The target is a metal-binding protein, or possibly one domain of it, and the binder is an antibody Fv.

Target sequence: MSTEIHAHNVLNLLRERPMSKPELEQAVSEAFGEQARFRTCKCNGFNLDSLLEFFIEREKVIVKDGIWSVNAERVCSH

Starting binder: VH: QITLKESGPTLVKPTQTLTLTCTVSGFDLEIKGLNWIRQPPGKALEWLGVIRRNDYRRYNAAFMSRLTITKDNSKNQVVLTMNNMDPVDTATYYCARDSRNEFGLDIEYWGQGTLVTVSS VL: DIQMTQSPSSLSASVGDRVTITCKASQDINILLAWYQQKPGKAPKLLIYDSSDRETGVPDRFSGSGYGTDFTFTISSLQPEDIATYFCQQVLFRPNTFGQGTKLEIK

The predicted pose of the binder on its target:
Amino acid sequence: MSTEIHAHNVLNLLRERPMSKPELEQAVSEAFGEQARFRTCKCNGFNLDSLLEFFIEREKVIVKDGIWSVNAERVCSH
Amino acid sequence: QITLKESGPTLVKPTQTLTLTCTVSGFDLEIKGLNWIRQPPGKALEWLGVIRRNDYRRYNAAFMSRLTITKDNSKNQVVLTMNNMDPVDTATYYCARDSRNEFGLDIEYWGQGTLVTVSS
Amino acid sequence: DIQMTQSPSSLSASVGDRVTITCKASQDINILLAWYQQKPGKAPKLLIYDSSDRETGVPDRFSGSGYGTDFTFTISSLQPEDIATYFCQQVLFRPNTFGQGTKLEIK
């Protein structure tokens, strides 16, 4: 059974602590497995690389000096 | 009313530097991203790059060694600079604002375009 | 870079015909694909975003579908004013690459 993980779970890891991309990749692999697939409200089936690209391009995350963090200005929008 | 207008048209000699200015109105450059896209005559559109809030910039790798995008929010202007122009760079250049929906960066608003001709 | 391969490159059809154009991405782009119409001498106009959602003011005869790598754009009943070049764009990965276009003519 393939279980897709909601993308906010990856954002939650970054909320707990900002981290480098390799640290985030390892944290996601440890939490959800290397084969994990992710979903948003409209998109299904992201792998981690495509999910992270989606986050950057929609400004859900900020990358500064190689450190990824959640963009607080974009997270609680209703 | 949202408007985008490119400077020009421009004639440039090979090896010279192209500078194009996009003047915008009706939206905030601090909030919305502005893209540069070109279309060589009879060919596909090519995405060149984008500038957004917080000086976020992305460039197409094929051009990034000679491409710079800057902005001046007080003048509502975005500037494209492309060094070392070559005749193959002859194209219509567009500035364009994305729609920034949650699922995509489709291009909702386009300038009318400006012709850049590179010839000796 | 993601390649967007569009088919056919040109197409001639009669008023009232159903027209179908396809786009194939070299890797999975989910639903993150847009379709544009470009009339000669004009800037492109957005018709479809997120694979199947019509932009405001776009007639119902224009539609899109697809997921992953294979996408379809359809005009259900071709009108004379639909003469244009149509192209897709993927909007997941940088650079946000465009298809090479389909030139549509009325015969």

The site centres on a helix carrying E53, F54, E57 and R58, followed by E59. It also takes in a loop bearing T40, K42, C43 and F46, and the more distant R74 in the sequence. Target residues have no prefix, while H: and L: mark the binder's heavy and light chains, each numbered sequentially. All structures and binding outcomes here are computed, not measured. Each variant is compared with the parent, the best design so far.

## Variant 1

H:R52 hydrogen-bonds to the E57 backbone and touches E59, while L:R94 forms salt bridges with E53 and E57. What do H:R52F and L:R94L mean for binding?

Prediction: Enhanced binding, and both edits are kept. H:F52 rests against E57 and E59, and L:L94 touches E57 and hydrogen-bonds to it through its own backbone. The pose shifts and H:R58 gains a salt bridge to E53, which may compensate for the lost charge pairs.

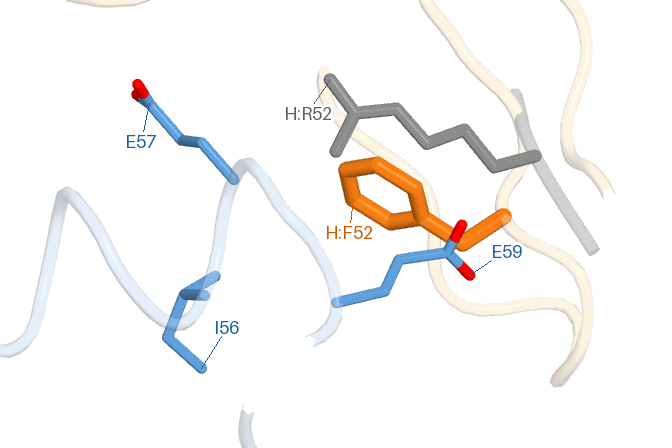
H:R52F near I56, E57 and E59, with the old side chain gray, the new one orange and target residues blue. The close-ups each come from a single predicted structure, whose polar contacts are dashed; a bond that most other predictions lack is treated as absent in the text.

## Variant 2

H:K32 lies near R74, and H:R53 bonds with E59, N71 and E73. After H:K32R and H:R53F, does binding go down?

Prediction: No, it stays about level, and the parent stands. H:F53 keeps the backbone bond to E59 and lies against E59, I62 and N71, while H:R32 touches the like-charged R74. Added packing may offset the lost polar bonds.

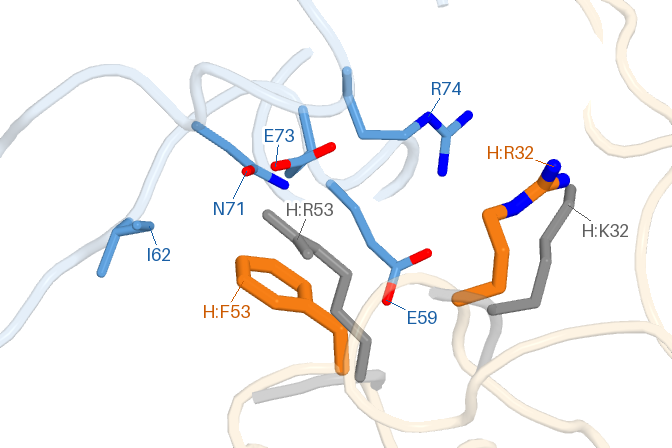
H:R53F and H:K32R with E59, I62, N71, E73 and R74.

## Variant 3

H:K32 neighbours R74, H:R58 pairs with E53 and E57, and L:L92 sits against F46 and F54. Is the combination of H:K32W, H:R58I and L:L92W a gain, a loss or neutral?

Prediction: A large loss, so the edits are dropped. No reliable pose emerges. Lost salt bridges or crowding by tryptophan could be responsible.

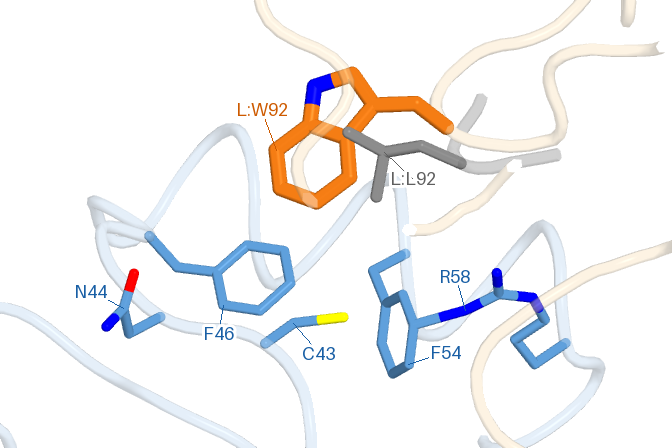
L:L92W with C43, F46, F54 and R58.

## Variant 4

H:K32 is near R74, H:E102 touches C76, and H:F103 covers T40, C41 and K42. How do H:K32Y, H:E102D and H:F103D affect binding?

Prediction: Essentially unaltered binding, so the parent stays. H:D103 hydrogen-bonds to T40 and the K42 backbone, the H:D102 backbone bonds to K60, and H:Y32 only grazes the target. The new polar bonds may simply balance the removal of the phenyl ring.

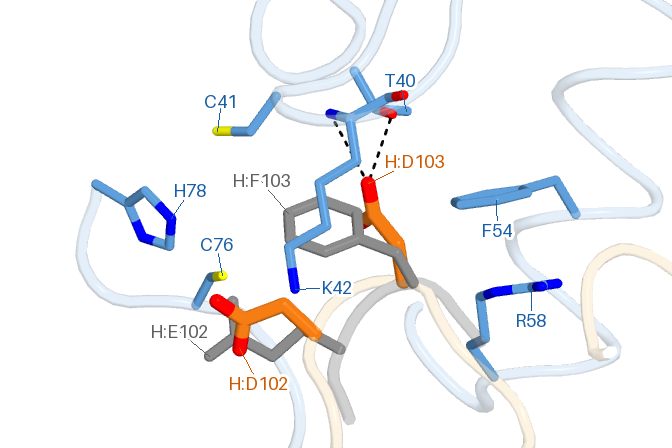
H:F103D and H:E102D with T40, K42, F54, R58 and C76.

## Variant 5

L:L94, in CDR-L3, lies against E57 and bonds to it through its backbone. Does binding fall after L:L94K?

Prediction: Yes, it falls, and leucine stays. The binder cannot be placed with confidence, so contacts offer no explanation. A nearby glutamate evidently does not guarantee that a positive charge helps.

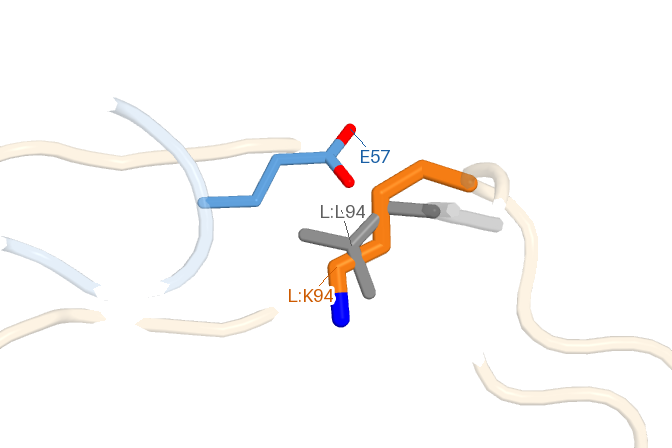
L:L94K beside E57, with the variant laid onto the parent's pose.

## Variant 6

H:G33, in CDR-H1, scarcely reaches E59, and H:F103, in CDR-H3, covers T40 through K42. Do H:G33R and H:F103D count as gain, loss or neutral?

Prediction: Gain, and both edits carry forward. H:R33 forms a salt bridge with E59, while H:D103 touches F54 and keeps the backbone bond to R58. The new charge pair is a plausible cause, though neither edit is tested alone.

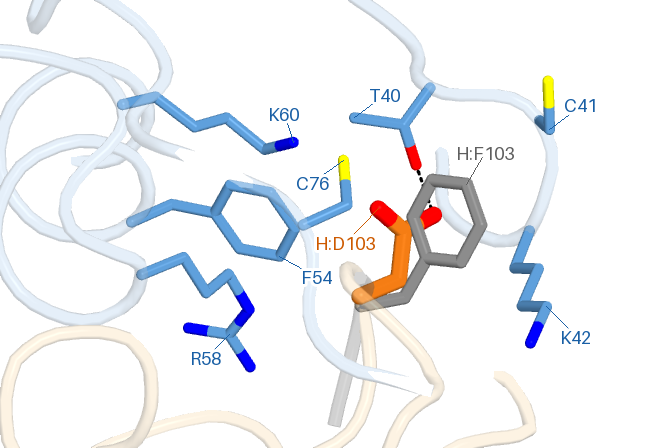
H:F103D with T40, K42, F54 and R58.

## Variant 7

H:I31 touches V75, and H:R33 pairs with E59. What is the binding consequence of H:I31T with H:R33D?

Prediction: Greatly reduced binding, and neither edit is kept. H:T31 makes no lasting contact, H:D33 pairs with R74 instead, and H:R53 loses its hydrogen bonds to E59. Reversing the charge probably loosens the hold on that glutamate.

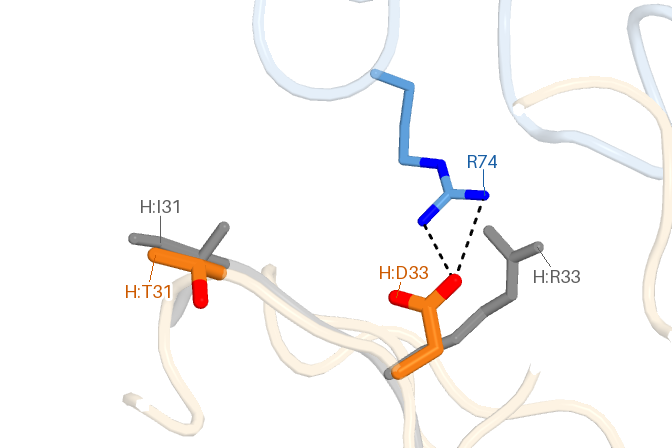
H:R33D and H:I31T near R74, with the parent laid onto the new pose.

## Variant 8

H:N101 hydrogen-bonds to K42, H:E102 pairs with K60 but lies near E73, and the L:V91 backbone bonds to R58. After H:N101D, H:E102D and L:V91A, does binding go down?

Prediction: No, it goes up, and this becomes the parent. H:D101 forms a salt bridge with R74 and H:D102 with K42, while L:A91 keeps the backbone bond. The run of aspartates in CDR-H3 seems to match these basic residues well.

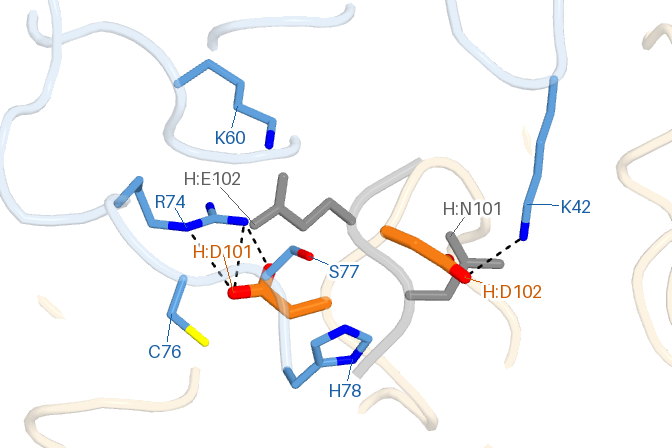
H:E102D and H:N101D with K42, K60, R74 and C76.

## Variant 9

H:R33 hydrogen-bonds to the E57 backbone, and L:L92 contacts F46 and F54. Which label fits H:R33Y with L:L92F: gain, loss or neutral?

Prediction: A large loss, leaving the parent in place. L:F92 keeps the same partners, but H:Y33 bonds to R74, the pose moves, and H:R53 loses contacts with E59. As in variant 7, removing H:R33 may unsettle this acidic stretch.

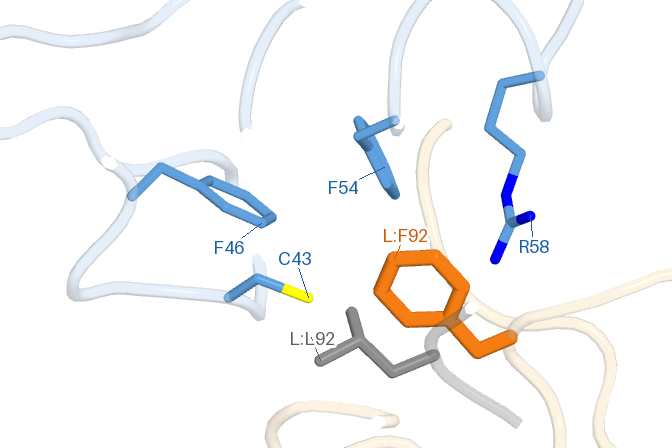
L:L92F with C43, F46, F54 and R58.

## Variant 10

H:D103 hydrogen-bonds to T40 and the K42 backbone, while L:F93 touches F46, S50, E53 and F54. What happens to binding with H:D103F and L:F93R?

Prediction: Greatly reduced binding, so both are discarded. H:F103 lies on the loop without those bonds, L:R93 touches only E53, and H:D101 and H:D102 lose their salt bridges. Both polar anchoring and aromatic packing appear to suffer.

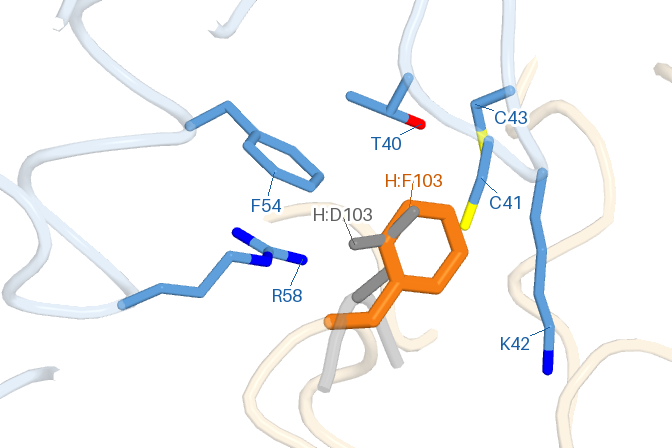
H:D103F with T40, K42, C43, F54 and R58.

## Variant 11

H:D103 bonds to the T40 loop, L:F93 reaches F46 and F54, and L:L94 meets E57. Does binding drop after H:D103M, L:F93R and L:L94Y?

Prediction: Yes, sharply, and the parent stands. L:Y94 preserves the E57 contacts, but H:M103 loses the loop hydrogen bonds and L:R93 merely brushes E53 and E57. The resemblance to variant 10 suggests a shared cause at H:103, L:93 or both.

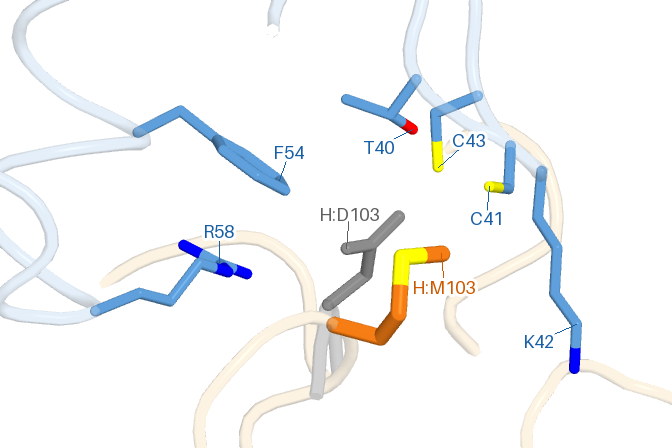
H:D103M with T40, K42, F54 and R58.

## Variant 12

H:R58 pairs with E53 and E57, L:S51 has no stable contact, and L:L94 touches E57. Are H:R58K, L:S51A and L:L94R together a gain, a loss or neutral?

Prediction: A large loss, and none is kept. H:K58 retains both salt bridges and L:R94 adds a bond to the E57 backbone, yet H:R33 loses its own, and L:F93 leaves F46 and S50. A long cation at L:94 may disturb its neighbours, consistent with variant 5.

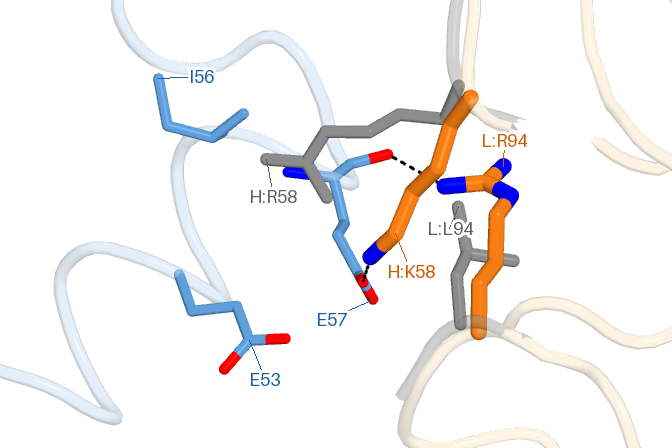
H:R58K and L:L94R with E53, I56 and E57.

## Variant 13

H:R53 forms a salt bridge with E59 and touches R74, while H:D103 bonds to T40 and K42. How does binding respond to H:R53W and H:D103L?

Prediction: Greatly reduced binding, so the parent remains. The pose is too uncertain to interpret, although neither hydrophobic side chain could reproduce the charged interactions it replaces.

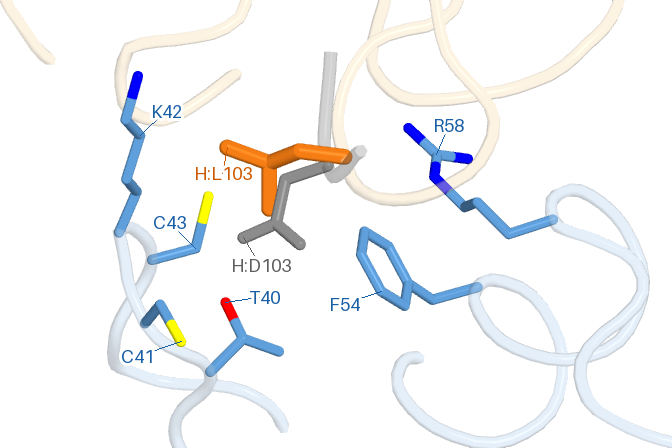
H:D103L with T40, K42, F54 and R58.

## Variant 14

H:D98, at the start of CDR-H3, has no consistent contact with the target. After H:D98E, does binding go down?

Prediction: No, it goes up, and the edit is adopted. H:E98 makes no consistent contact either, and H:F52 stops touching E57. The contacts do not explain this gain.

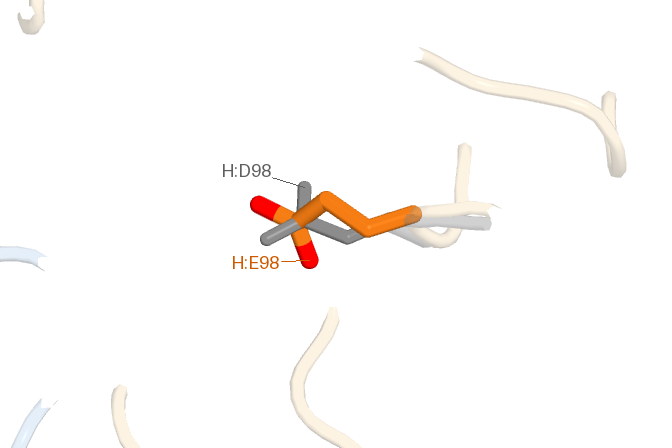
H:D98E, with no target residue close enough to draw.

## Variant 15

H:D102 pairs with K42, and L:F93 rests on E53 and F54. Is H:D102Q with L:F93M a gain, a loss or neutral?

Prediction: Loss, and the parent is retained. H:Q102 only skims R58, and L:M93 hardly reaches E57. Losing the salt bridge, the ring's packing or both probably accounts for it.

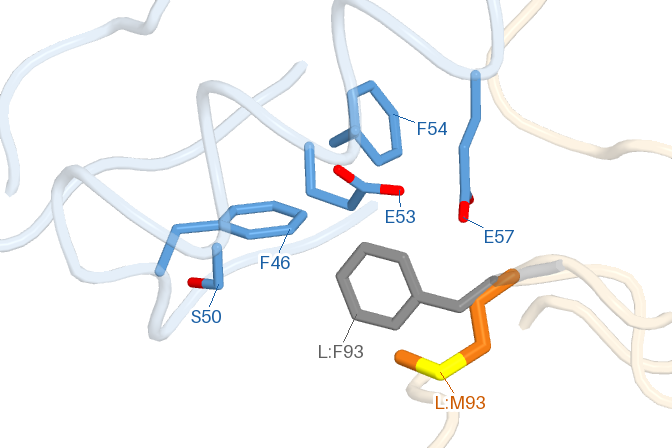
L:F93M with F46, S50, E53, F54 and E57.

## Variant 16

H:R33 holds E59 and the E57 backbone, H:R58 pairs with E53 and E57, and L:L94 touches E57. What do H:R33Q, H:R58K and L:L94R do to binding?

Prediction: Greatly reduced binding, and all are dropped. L:R94 gains a salt bridge to E57, but H:Q33 disengages, H:K58 misses E53, and H:R53 lets go of E59. The new pair apparently cannot replace the wider network.

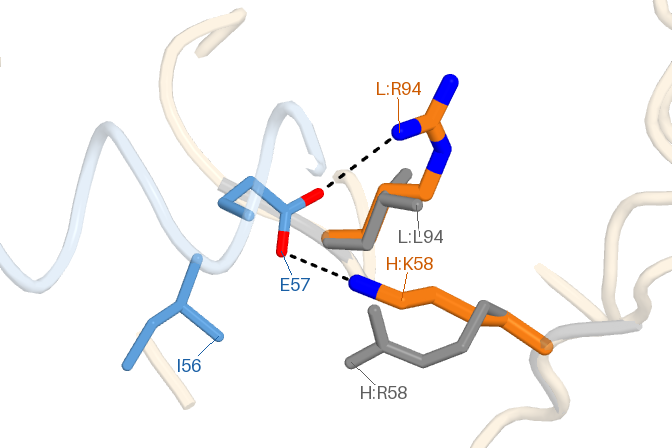
H:R58K and L:L94R near I56 and E57, with the parent laid onto the new pose.

## Variant 17

L:F93 sits against E53 and F54 on the helix. Does binding decline after L:F93L?

Prediction: Yes, steeply, so phenylalanine stays. L:L93 makes only glancing contact with E57, and L:L92 loses F46. This lone edit suggests that hydrophobicity is not enough and that the ring's size and flat shape matter.

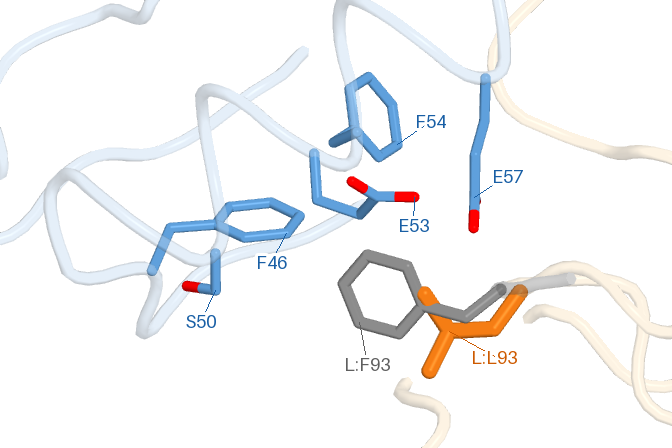
L:F93L with F46, S50, E53, F54 and E57.

## Variant 18

H:R53 pairs with E59, H:D103 bonds to T40 and K42, and L:I31 touches K42. Should H:R53Y, H:D103S and L:I31Y be labelled gain, loss or neutral?

Prediction: A large loss, so the parent stands. H:Y53 bonds to N71 and L:Y31 to the K42 backbone, but H:S103 keeps only its backbone bond to R58. Salt bridges from H:53, H:101 and H:102 vanish, which likely outweighs the new bonds.

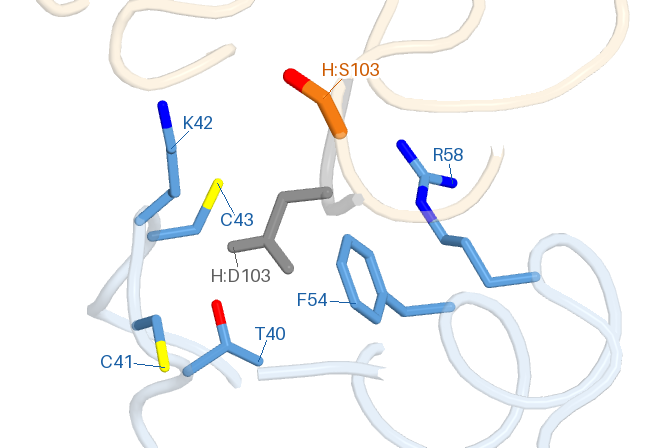
H:D103S with T40, K42, F54 and R58.

## What the predictions favor

The best design is variant 14, predicted to bind far better than the start, with a confidently modelled interface. It carries H:G33R, H:R52F, H:D98E, H:N101D, H:E102D, H:F103D, L:V91A and L:R94L.

Final binder: VH: QITLKESGPTLVKPTQTLTLTCTVSGFDLEIKRLNWIRQPPGKALEWLGVIFRNDYRRYNAAFMSRLTITKDNSKNQVVLTMNNMDPVDTATYYCARESRDDDGLDIEYWGQGTLVTVSS VL: DIQMTQSPSSLSASVGDRVTITCKASQDINILLAWYQQKPGKAPKLLIYDSSDRETGVPDRFSGSGYGTDFTFTISSLQPEDIATYFCQQALFLPNTFGQGTKLEIK

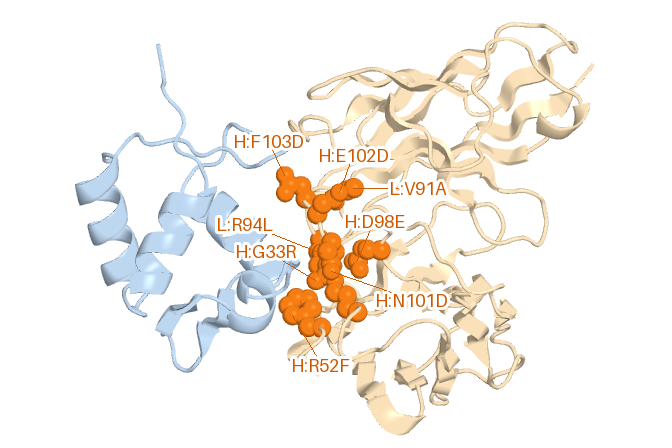
The final complex, with the target pale blue, the binder pale orange and side chains that differ from the start as orange spheres.

The predictions favor matching charge patch by patch. Arginines at H:33, H:53 and H:58 face the acidic stretch of E53, E57 and E59. Aspartates at H:101 and H:102 meet R74 and K42, and another at H:103 hydrogen-bonds to T40 and the K42 backbone. These preferences come from combined edits, so individual contributions remain uncertain, and an early variant tolerates phenylalanine at H:53.

Packing comes from phenylalanine at H:52 against E59, leucine at L:92 against F46 and F54, phenylalanine at L:93 against E53 and F54, and leucine at L:94 against E57. Single edits directly support L:F93, L:L94 and, for unexplained reasons, H:E98.

The predictions argue against removing the ring at L:93 or placing a positive charge at L:94. Every variant that replaces H:R33, H:R58 or H:D103 also has much weaker predicted binding, even when it forms new bonds elsewhere.